Scientist: The target is a STAS domain-containing protein from an unclassified Cyanobium, possibly just one domain of it.

Its sequence is: MASSAIDIRTSMAAVDGLLVVSLPGELSDAVLNRIVADVTQRVTEDGIRGVILNLSTVTLLDLAEFQVLRHLVQTNEVLGVPTVLMGIRPGIAAYLCQMPITIDDLIFRVDMASALEACDG

The starting design, a 67-residue minibinder, is: SLRERQEAGDRIFAEAMESGGRAEELSEEAKQTLAAAPLFGYGDEINLSAYSPEVVAAVRRYIREFQ

Here is the predicted structure of the unmutated complex.
């Protein structure tokens, strides 16, 4: 059980119906599973009209981890809750562009101001 | 390693942005990074007209390939 000996918690805060989720610098399976569970539970409760996944502090992201986050975005979108990926670092972006994935259905923004605009509502 | 690759990509992007058009030639990795970054939200931060015509053409080719 990776990272089970260390309690790693993802910061989530809701402001004006927008859930901002700040991810840690490195993602383990345990951290990622907790993020997905926590966001999914919160999104299914009343009062959330959009989600911002803040990746600005994520320093390492492999393809499997990205696909889990992508699936979370897709799930939220099906539930009518637009979800924005914010602040992905250029080195991660360059890596992902060389991978066999499609990203044209995802919303990427560089900073919080533009991410808030994308959630417009 | 993946970490080294992604950290190098961050440095490559920063150096390319700092040098603008002053660099006569960019590595293929730099051109790929400049092409990838706009797809992930950096479109307003990159001024491609600051680079040589040869660099811009290569970056635009990568942008088409990534889409």
């Amino acid at each position: 059980m990776a990272s089970s000996a260390i309690d790693i918690r993802t910061s989530m805060a809701a402001v004006d119906g927008l859930l901002v989720v700040s991810l840690p610098g490195e993602l383990s399976d345990a951290v990622l599973n907790r993020i997905v569970a926590d966001v999914t539970q919160r999104v299914t409760e009343d009062g959330i009209r959009g989600v911002i996944l803040n990746l600005s502090t994520v320093t390492l992201l492999d393809l499997a981890e990205f696909q889990v986050l992508r699936h979370l975005v897709q799930t939220n979108e099906v539930l009518g809750v637009p979800t924005v990926l914010m602040g992905i670092r250029p080195g991660i972006a360059a890596y992902l562009c060389q991978m066999p994935i499609t990203i044209d259905d995802l919303i990427f923004r560089v900073d919080m101001a533009s991410a808030l605009e994308a959630c417009d509502g | 390693s993946l970490r080294e690759r992604q950290e190098a990509g961050d440095r490559i992007f920063a150096e390319a942005m700092e040098s603008g058009g002053r660099a006569e030639e960019l590595s293929e990795e730099a051109k790929q990074t400049l092409a990838a970054a706009p797809l992930f939200g950096y479109g307003d931060e990159i001024n491609l007209s600051a680079y040589s015509p040869e660099v811009v053409a290569a970056v635009r080719r990568y942008i088409r390939e990534f889409q």

Where is the site?

Colleague: On the target's P90 to Q98 helix, nearby loops carrying L60, I88 and I103, and a strand carrying F108. The structures and the effects on binding are all computed, not measured.

Scientist: The first step mutates the binder with L2F+E45L+F66E. L2 in helix 1 rests on target L60, D62 and Y95, loop residue E45 grazes target V110, and F66 in helix 3 meets target C97. Which is predicted to bind more tightly, variant or start?

Colleague: The start, by far. The variant has no reliable placement, so contacts cannot identify the culprit.

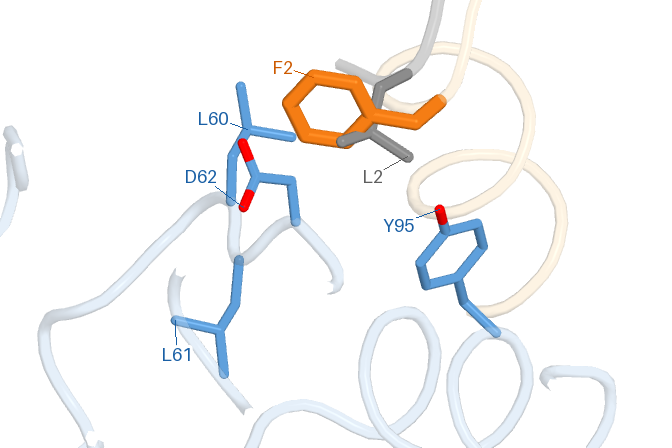
L2F near target L60, D62 and Y95, with the old side chain gray, the new one orange and target residues blue. Each close-up shows one of several predicted models, with close polar atoms joined by dashes; the text goes by what most predictions agree on, which may be fewer bonds.

Scientist: In helix 1, binder Q6 hydrogen-bonds to target L61's backbone and touches G91, I92 and Y95, while binder F13 covers target P90. The binder's loop residue Y42 hydrogen-bonds to target I88's backbone. Q6N+F13I+Y42R: gain, loss or wash?

Colleague: A large predicted loss, with no dependable complex. Shortening the amide and replacing both rings may disrupt several anchors together.

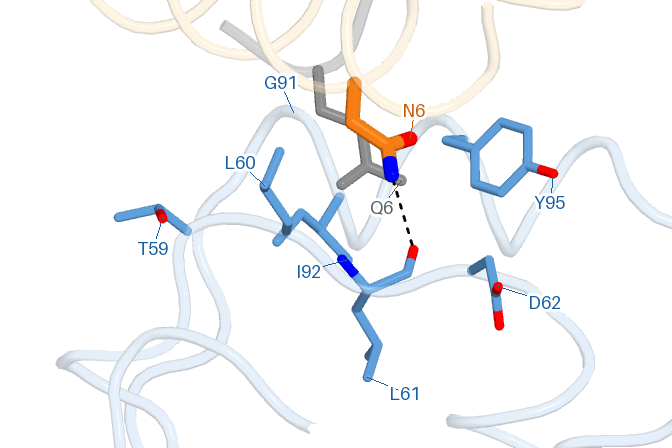
Q6N near target L61, I92 and Y95.

Scientist: Does Q6I alone, replacing the amide that bonds to target L61, reduce the hold?

Colleague: Yes, the predicted hold drops sharply. Isoleucine touches target L60, R89, G91 and I92, but its side chain cannot hydrogen-bond, and it leaves target Y95. Those losses probably outweigh a new salt bridge from binder D10 to target R89.

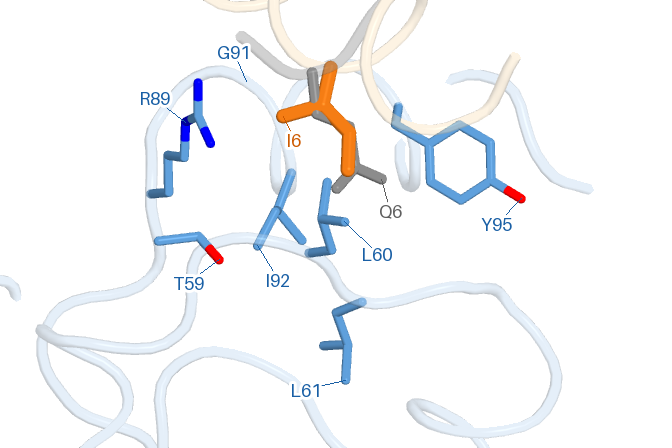
Q6I among target L60, L61, G91 and I92.

Scientist: Binder T33 in helix 2 skims target P90 and A94, while binder M17 in helix 1 and Y51 in a loop make no lasting contact. Which way does M17L+T33V+Y51F move binding?

Colleague: Upward in the prediction, making this the running best. Binder V33 settles against target A94, and binder Y42 adds packing against target I88. Trading a hydroxyl for a methyl plausibly suits the nonpolar alanine, though any of these mutations could contribute.

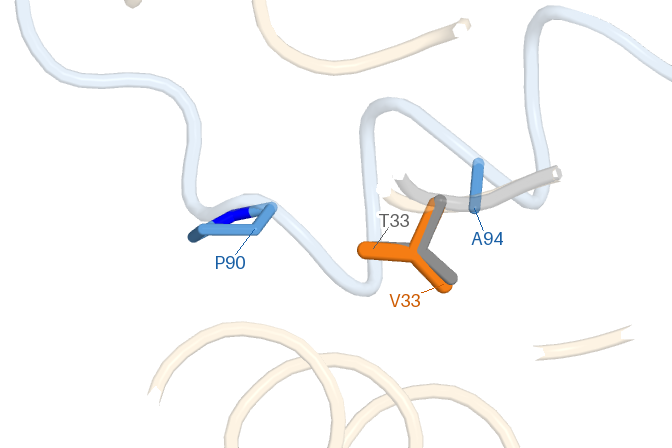
T33V beside target P90 and A94.

Scientist: Binder R5 in helix 1 brushes target Y95, Q32 in helix 2 hydrogen-bonds to target Q98, and V56 in helix 3 has no regular partner. Does R5L+Q32R+V56T make a better binder?

Colleague: No, it is predicted to be about the same, so the running best stays. Binder L5 and R32 only brush those same neighbors, suggesting that the bond to target Q98 is dispensable.

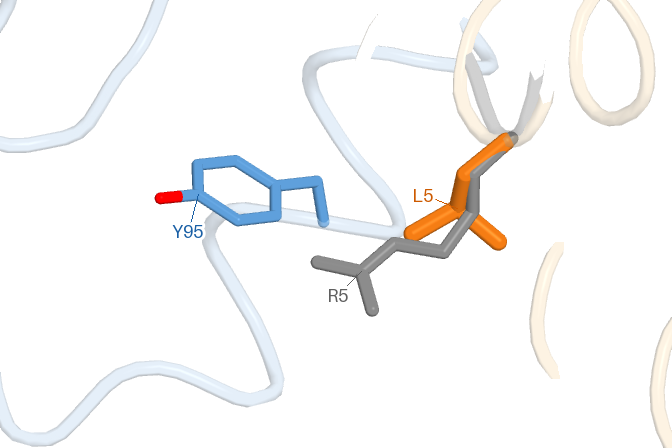
R5L beside target Y95.

Scientist: R5K+D10F+F40I changes R5 again. Binder D10 in helix 1 touches target R89 and hydrogen-bonds to G91's backbone. Binder F40 in helix 2 nestles among target I88, A93, L96, C97, I103 and F108. Which binds more tightly, variant or running best?

Colleague: The running best, by a wide predicted margin. The variant's position is uncertain. Losing a hydrogen bond and underfilling that hydrophobic pocket could both hurt.

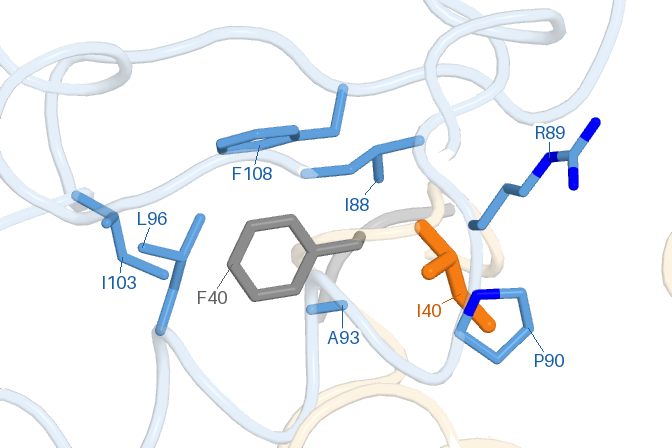
F40I among target I88, L96, I103 and F108.

Scientist: Binder R5 skims target Y95, V33 rests on target A94, and Y42 touches target I88, P90 and V110 besides its hydrogen bond. R5M+V33L+Y42F: gain, loss or wash?

Colleague: A large modelled loss. Binder M5 meets target Y95 and L33 keeps target A94, but F42 lies against target P90 and A93 without the hydrogen bond. Binder A36 also loses its contacts with the target helix. The missing hydroxyl or the bulkier leucine may be responsible.

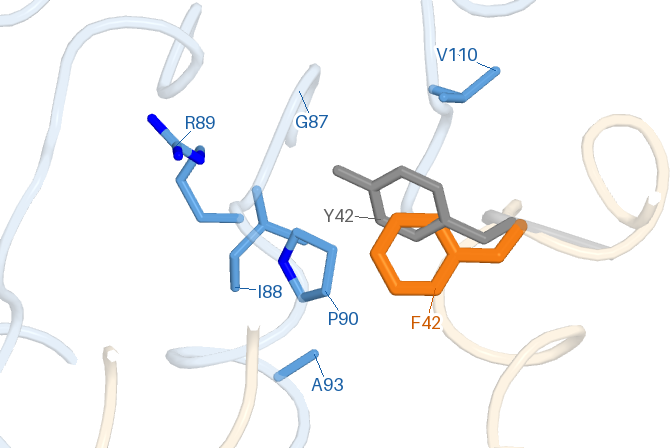
Y42F near target I88, P90 and A93.

Scientist: In helix 1, binder R3 forms a salt bridge with target E26 and touches L60, while binder G9 grazes target P90 and G91. R3T+Q6T+G9W also replaces the glutamine bonded to target L61. Does the hold weaken?

Colleague: Yes, the computed hold falls steeply, without a trustworthy pose. Tryptophan may crowd the target helix, and the threonines may be too short to reach the old partners.

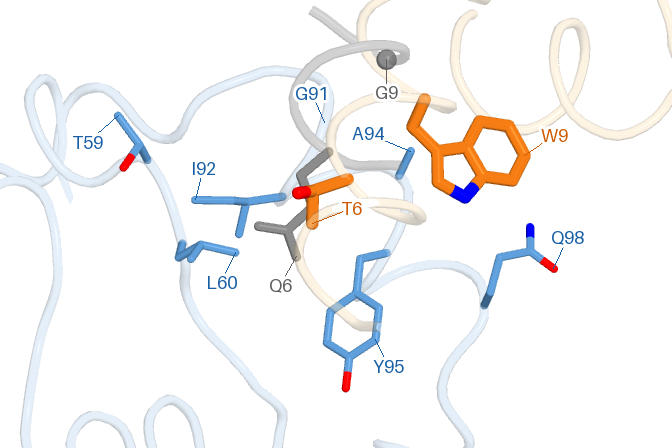
Q6T and G9W near target G91, I92 and Y95.

Scientist: L2H+Q6D+F13H changes the binder residues facing target L60, L61 and P90, respectively. In which direction does binding go?

Colleague: Far downward in the prediction, with no settled arrangement. Polar histidines may suit those nonpolar partners poorly, and aspartate lacks glutamine's reach and its hydrogen-bond donor.

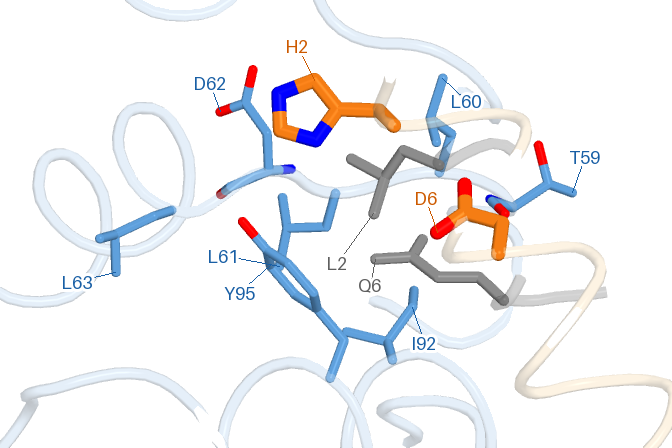
Q6D and L2H, laid onto the earlier design's pose, near target L60, L61, D62 and Y95.

Scientist: Binder R3 pairs with target E26, D10 with target G91, and Q32 with target Q98. Does R3A+D10E+Q32N improve the binder?

Colleague: No, it is predicted to be much worse and cannot be placed reliably. Glutamate keeps the charge, so length may matter at position 10, though removing the arginine could also hurt.

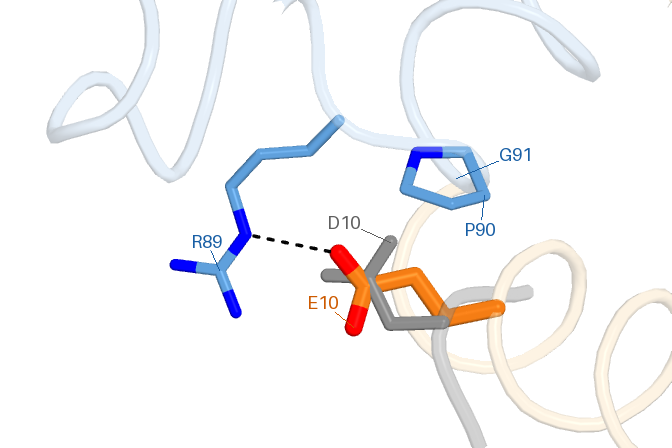
D10E beside target R89, P90 and G91.

Scientist: L2K+D10S+F40Y alters the leucine on target L60, the aspartate bonded to target G91 and the phenylalanine in the pocket. Does this or the running best bind more tightly?

Colleague: The running best is predicted to, by far. The variant's contacts are uncertain, but burying a hydroxyl in a nonpolar pocket could be costly, as could either helix 1 mutation.

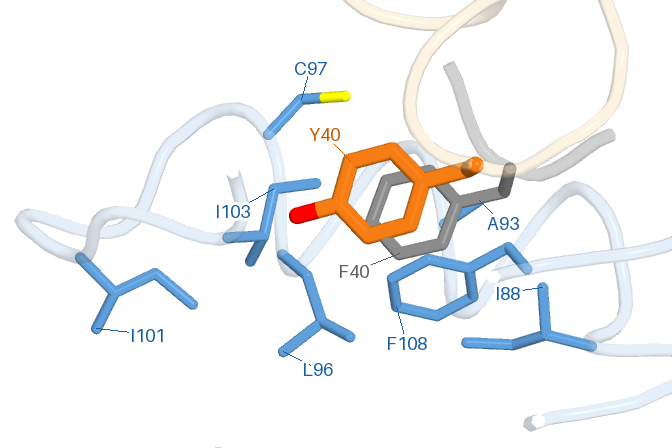
F40Y among target L96, I103 and F108.

Scientist: And F40M alone, replacing the ring in that pocket: gain, loss or wash?

Colleague: A severe predicted loss. Methionine packs only against target P90 and A93, and binder Y42 loses target I88 and P90, hydrogen bond included. The rigid ring apparently both fills the pocket and helps position the neighboring loop.

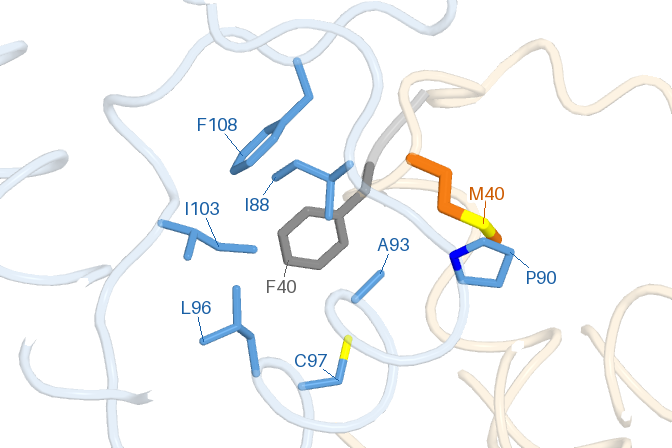
F40M near target P90, A93 and F108.

Scientist: Binder A36 in helix 2 lies against target A93, A94 and C97, Y42 bonds to target I88, and F66 meets target C97. Does A36V+Y42I+F66M loosen the hold?

Colleague: Yes, greatly, as modelled. Binder V36 keeps only target C97, I42 touches target I88 and P90 without a hydrogen bond, and M66 has no lasting partner. Thinner packing and the missing bond probably both contribute.

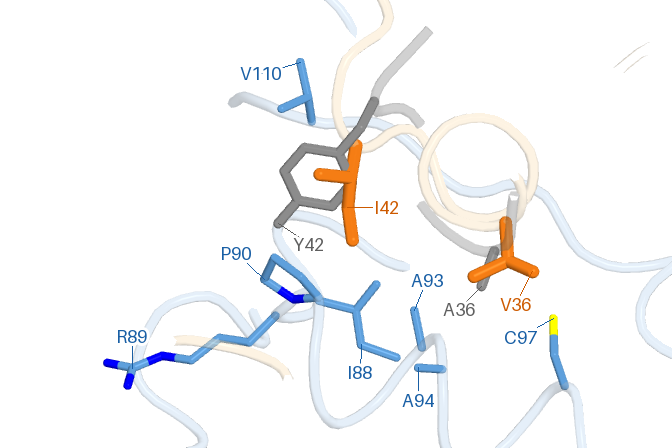
Y42I and A36V near target I88, P90 and C97.

Scientist: Binder R5 grazes target Y95, while A8 in helix 1 and G43 in a loop have no regular contact. Where does R5L+A8R+G43E take binding?

Colleague: Upward in the prediction, so this becomes the running best. Binder L5 only grazes target Y95, R8 and E43 gain no steady partners, and Q32 loses its bond to target Q98. The contacts do not explain the gain.

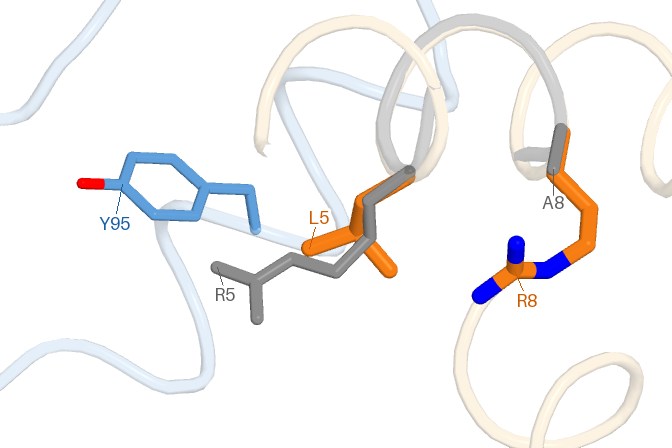
R5L and A8R with target Y95.

Scientist: Binder Q32 now just skims target Q98, L39 in helix 2 brushes target C97, I103 and F108, and E45 grazes target V110. Does Q32R+L39V+E45Y give a better binder?

Colleague: No, a far worse one by prediction. Binder V39 rests on target C97 and I103, and Y45 on target V110, while D10 stops packing against target R89. These shifts do not clearly account for so large a drop.

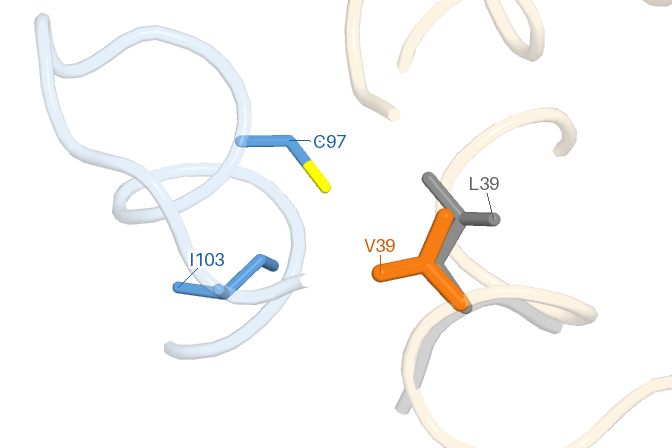
L39V beside target C97 and I103.

Scientist: D10F+A36L+Y42F replaces the side chains bonded to target G91 and I88, plus the alanine against the target helix. Which holds more tightly, this or the running best?

Colleague: The running best, by a large computed margin. No credible pose emerges. Neither phenylalanine can make the old hydrogen bond, and leucine may not fit the alanine's space.

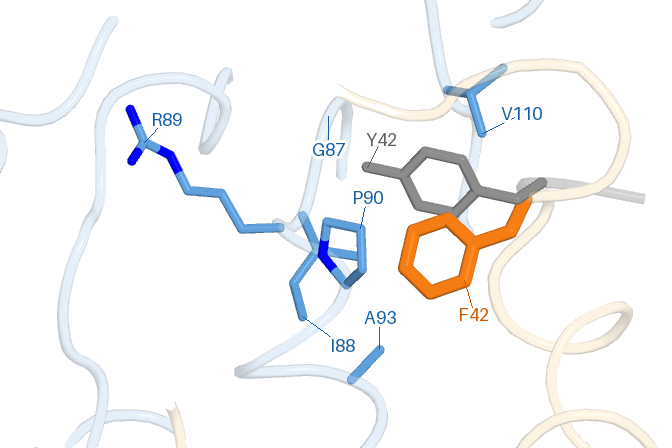
Y42F near target I88, P90 and V110.

Scientist: Q6F+F40D+Y42R changes the partners of target L61, the pocket and target I88's backbone. Gain, loss or wash?

Colleague: A heavy predicted loss, with the placement unresolved. Aspartate's charge probably suits the hydrophobic pocket badly, and both backbone hydrogen bonds are at risk.

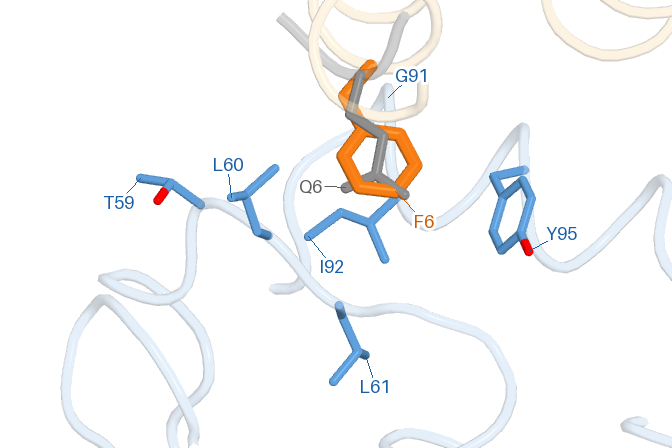
Q6F near target L61, I92 and Y95.

Scientist: Binder P38 in helix 2 has no lasting target contact. Does P38L reduce the hold?

Colleague: No, the predicted hold becomes firmer, giving a new running best. Leucine has no steady partner either, but neighboring binder L39 now packs against target I103. Removing proline may regularize the helix, apparently outweighing binder Y42's lost packing against target I88 and binder E45's approach to the like-charged target D111.

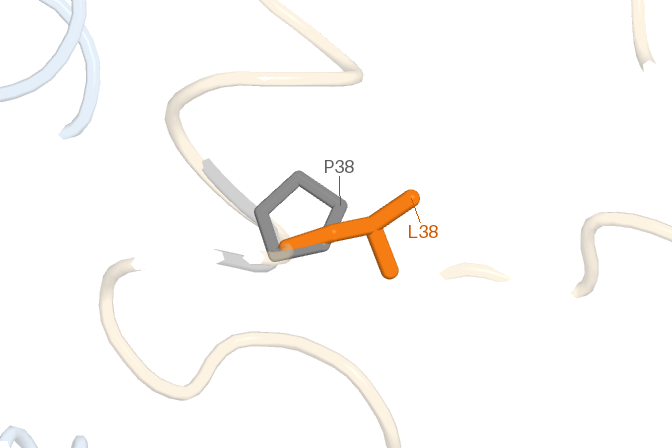
P38L, with no target residue close enough to be drawn.

Scientist: Binder D10 bonds to target G91, Y42 bonds to target I88, and F66 touches target C97. Which way does D10Q+Y42V+F66Y move binding?

Colleague: Sharply downward in the prediction. Binder Q10 keeps the old contacts and Y66 adds a hydrogen bond to target Q98, but V42 scarcely reaches target I88 and V110. Losing Y42 is the likeliest cause, though this step does not isolate it.

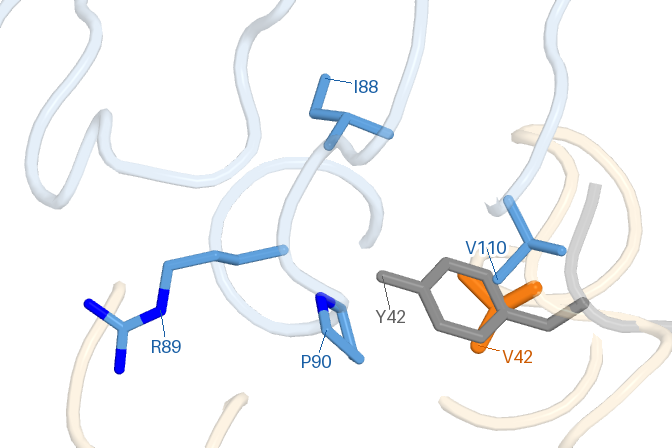
Y42V near target I88, P90 and V110.

Scientist: Which design is best overall?

Colleague: The one carrying R5L+A8R+M17L+T33V+P38L+G43E+Y51F, predicted to bind far better than the start, with a confidently modelled interface.

Its sequence is: SLRELQERGDRIFAEALESGGRAEELSEEAKQVLAAALLFGYEDEINLSAFSPEVVAAVRRYIREFQ

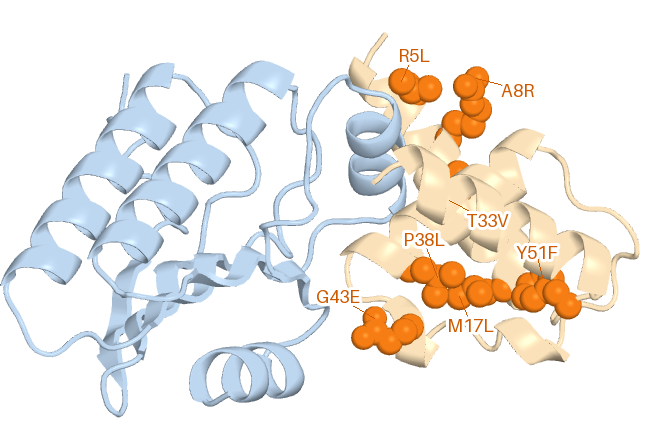
The final complex, target pale blue and binder pale orange, with side chains that differ from the start as orange spheres.

Scientist: So what does this target want from a binder?

Colleague: The predictions favor phenylalanine at binder position 40, filling the hydrophobic pocket, and side chains that hydrogen-bond to the target's backbone: binder Q6 to L61, D10 to G91 and Y42 to I88. Single mutations support F40 and Q6, whereas the case for D10 and Y42 rests on combined ones. Around these, they favor nonpolar packing from binder L2, F13, L39 and F66, a small alanine at 36, and leucine over proline at 38.

They disfavor replacing the pocket ring or giving up those hydrogen bonds. The predicted gains all leave that core in place and change residues at or beyond the edge of the interface.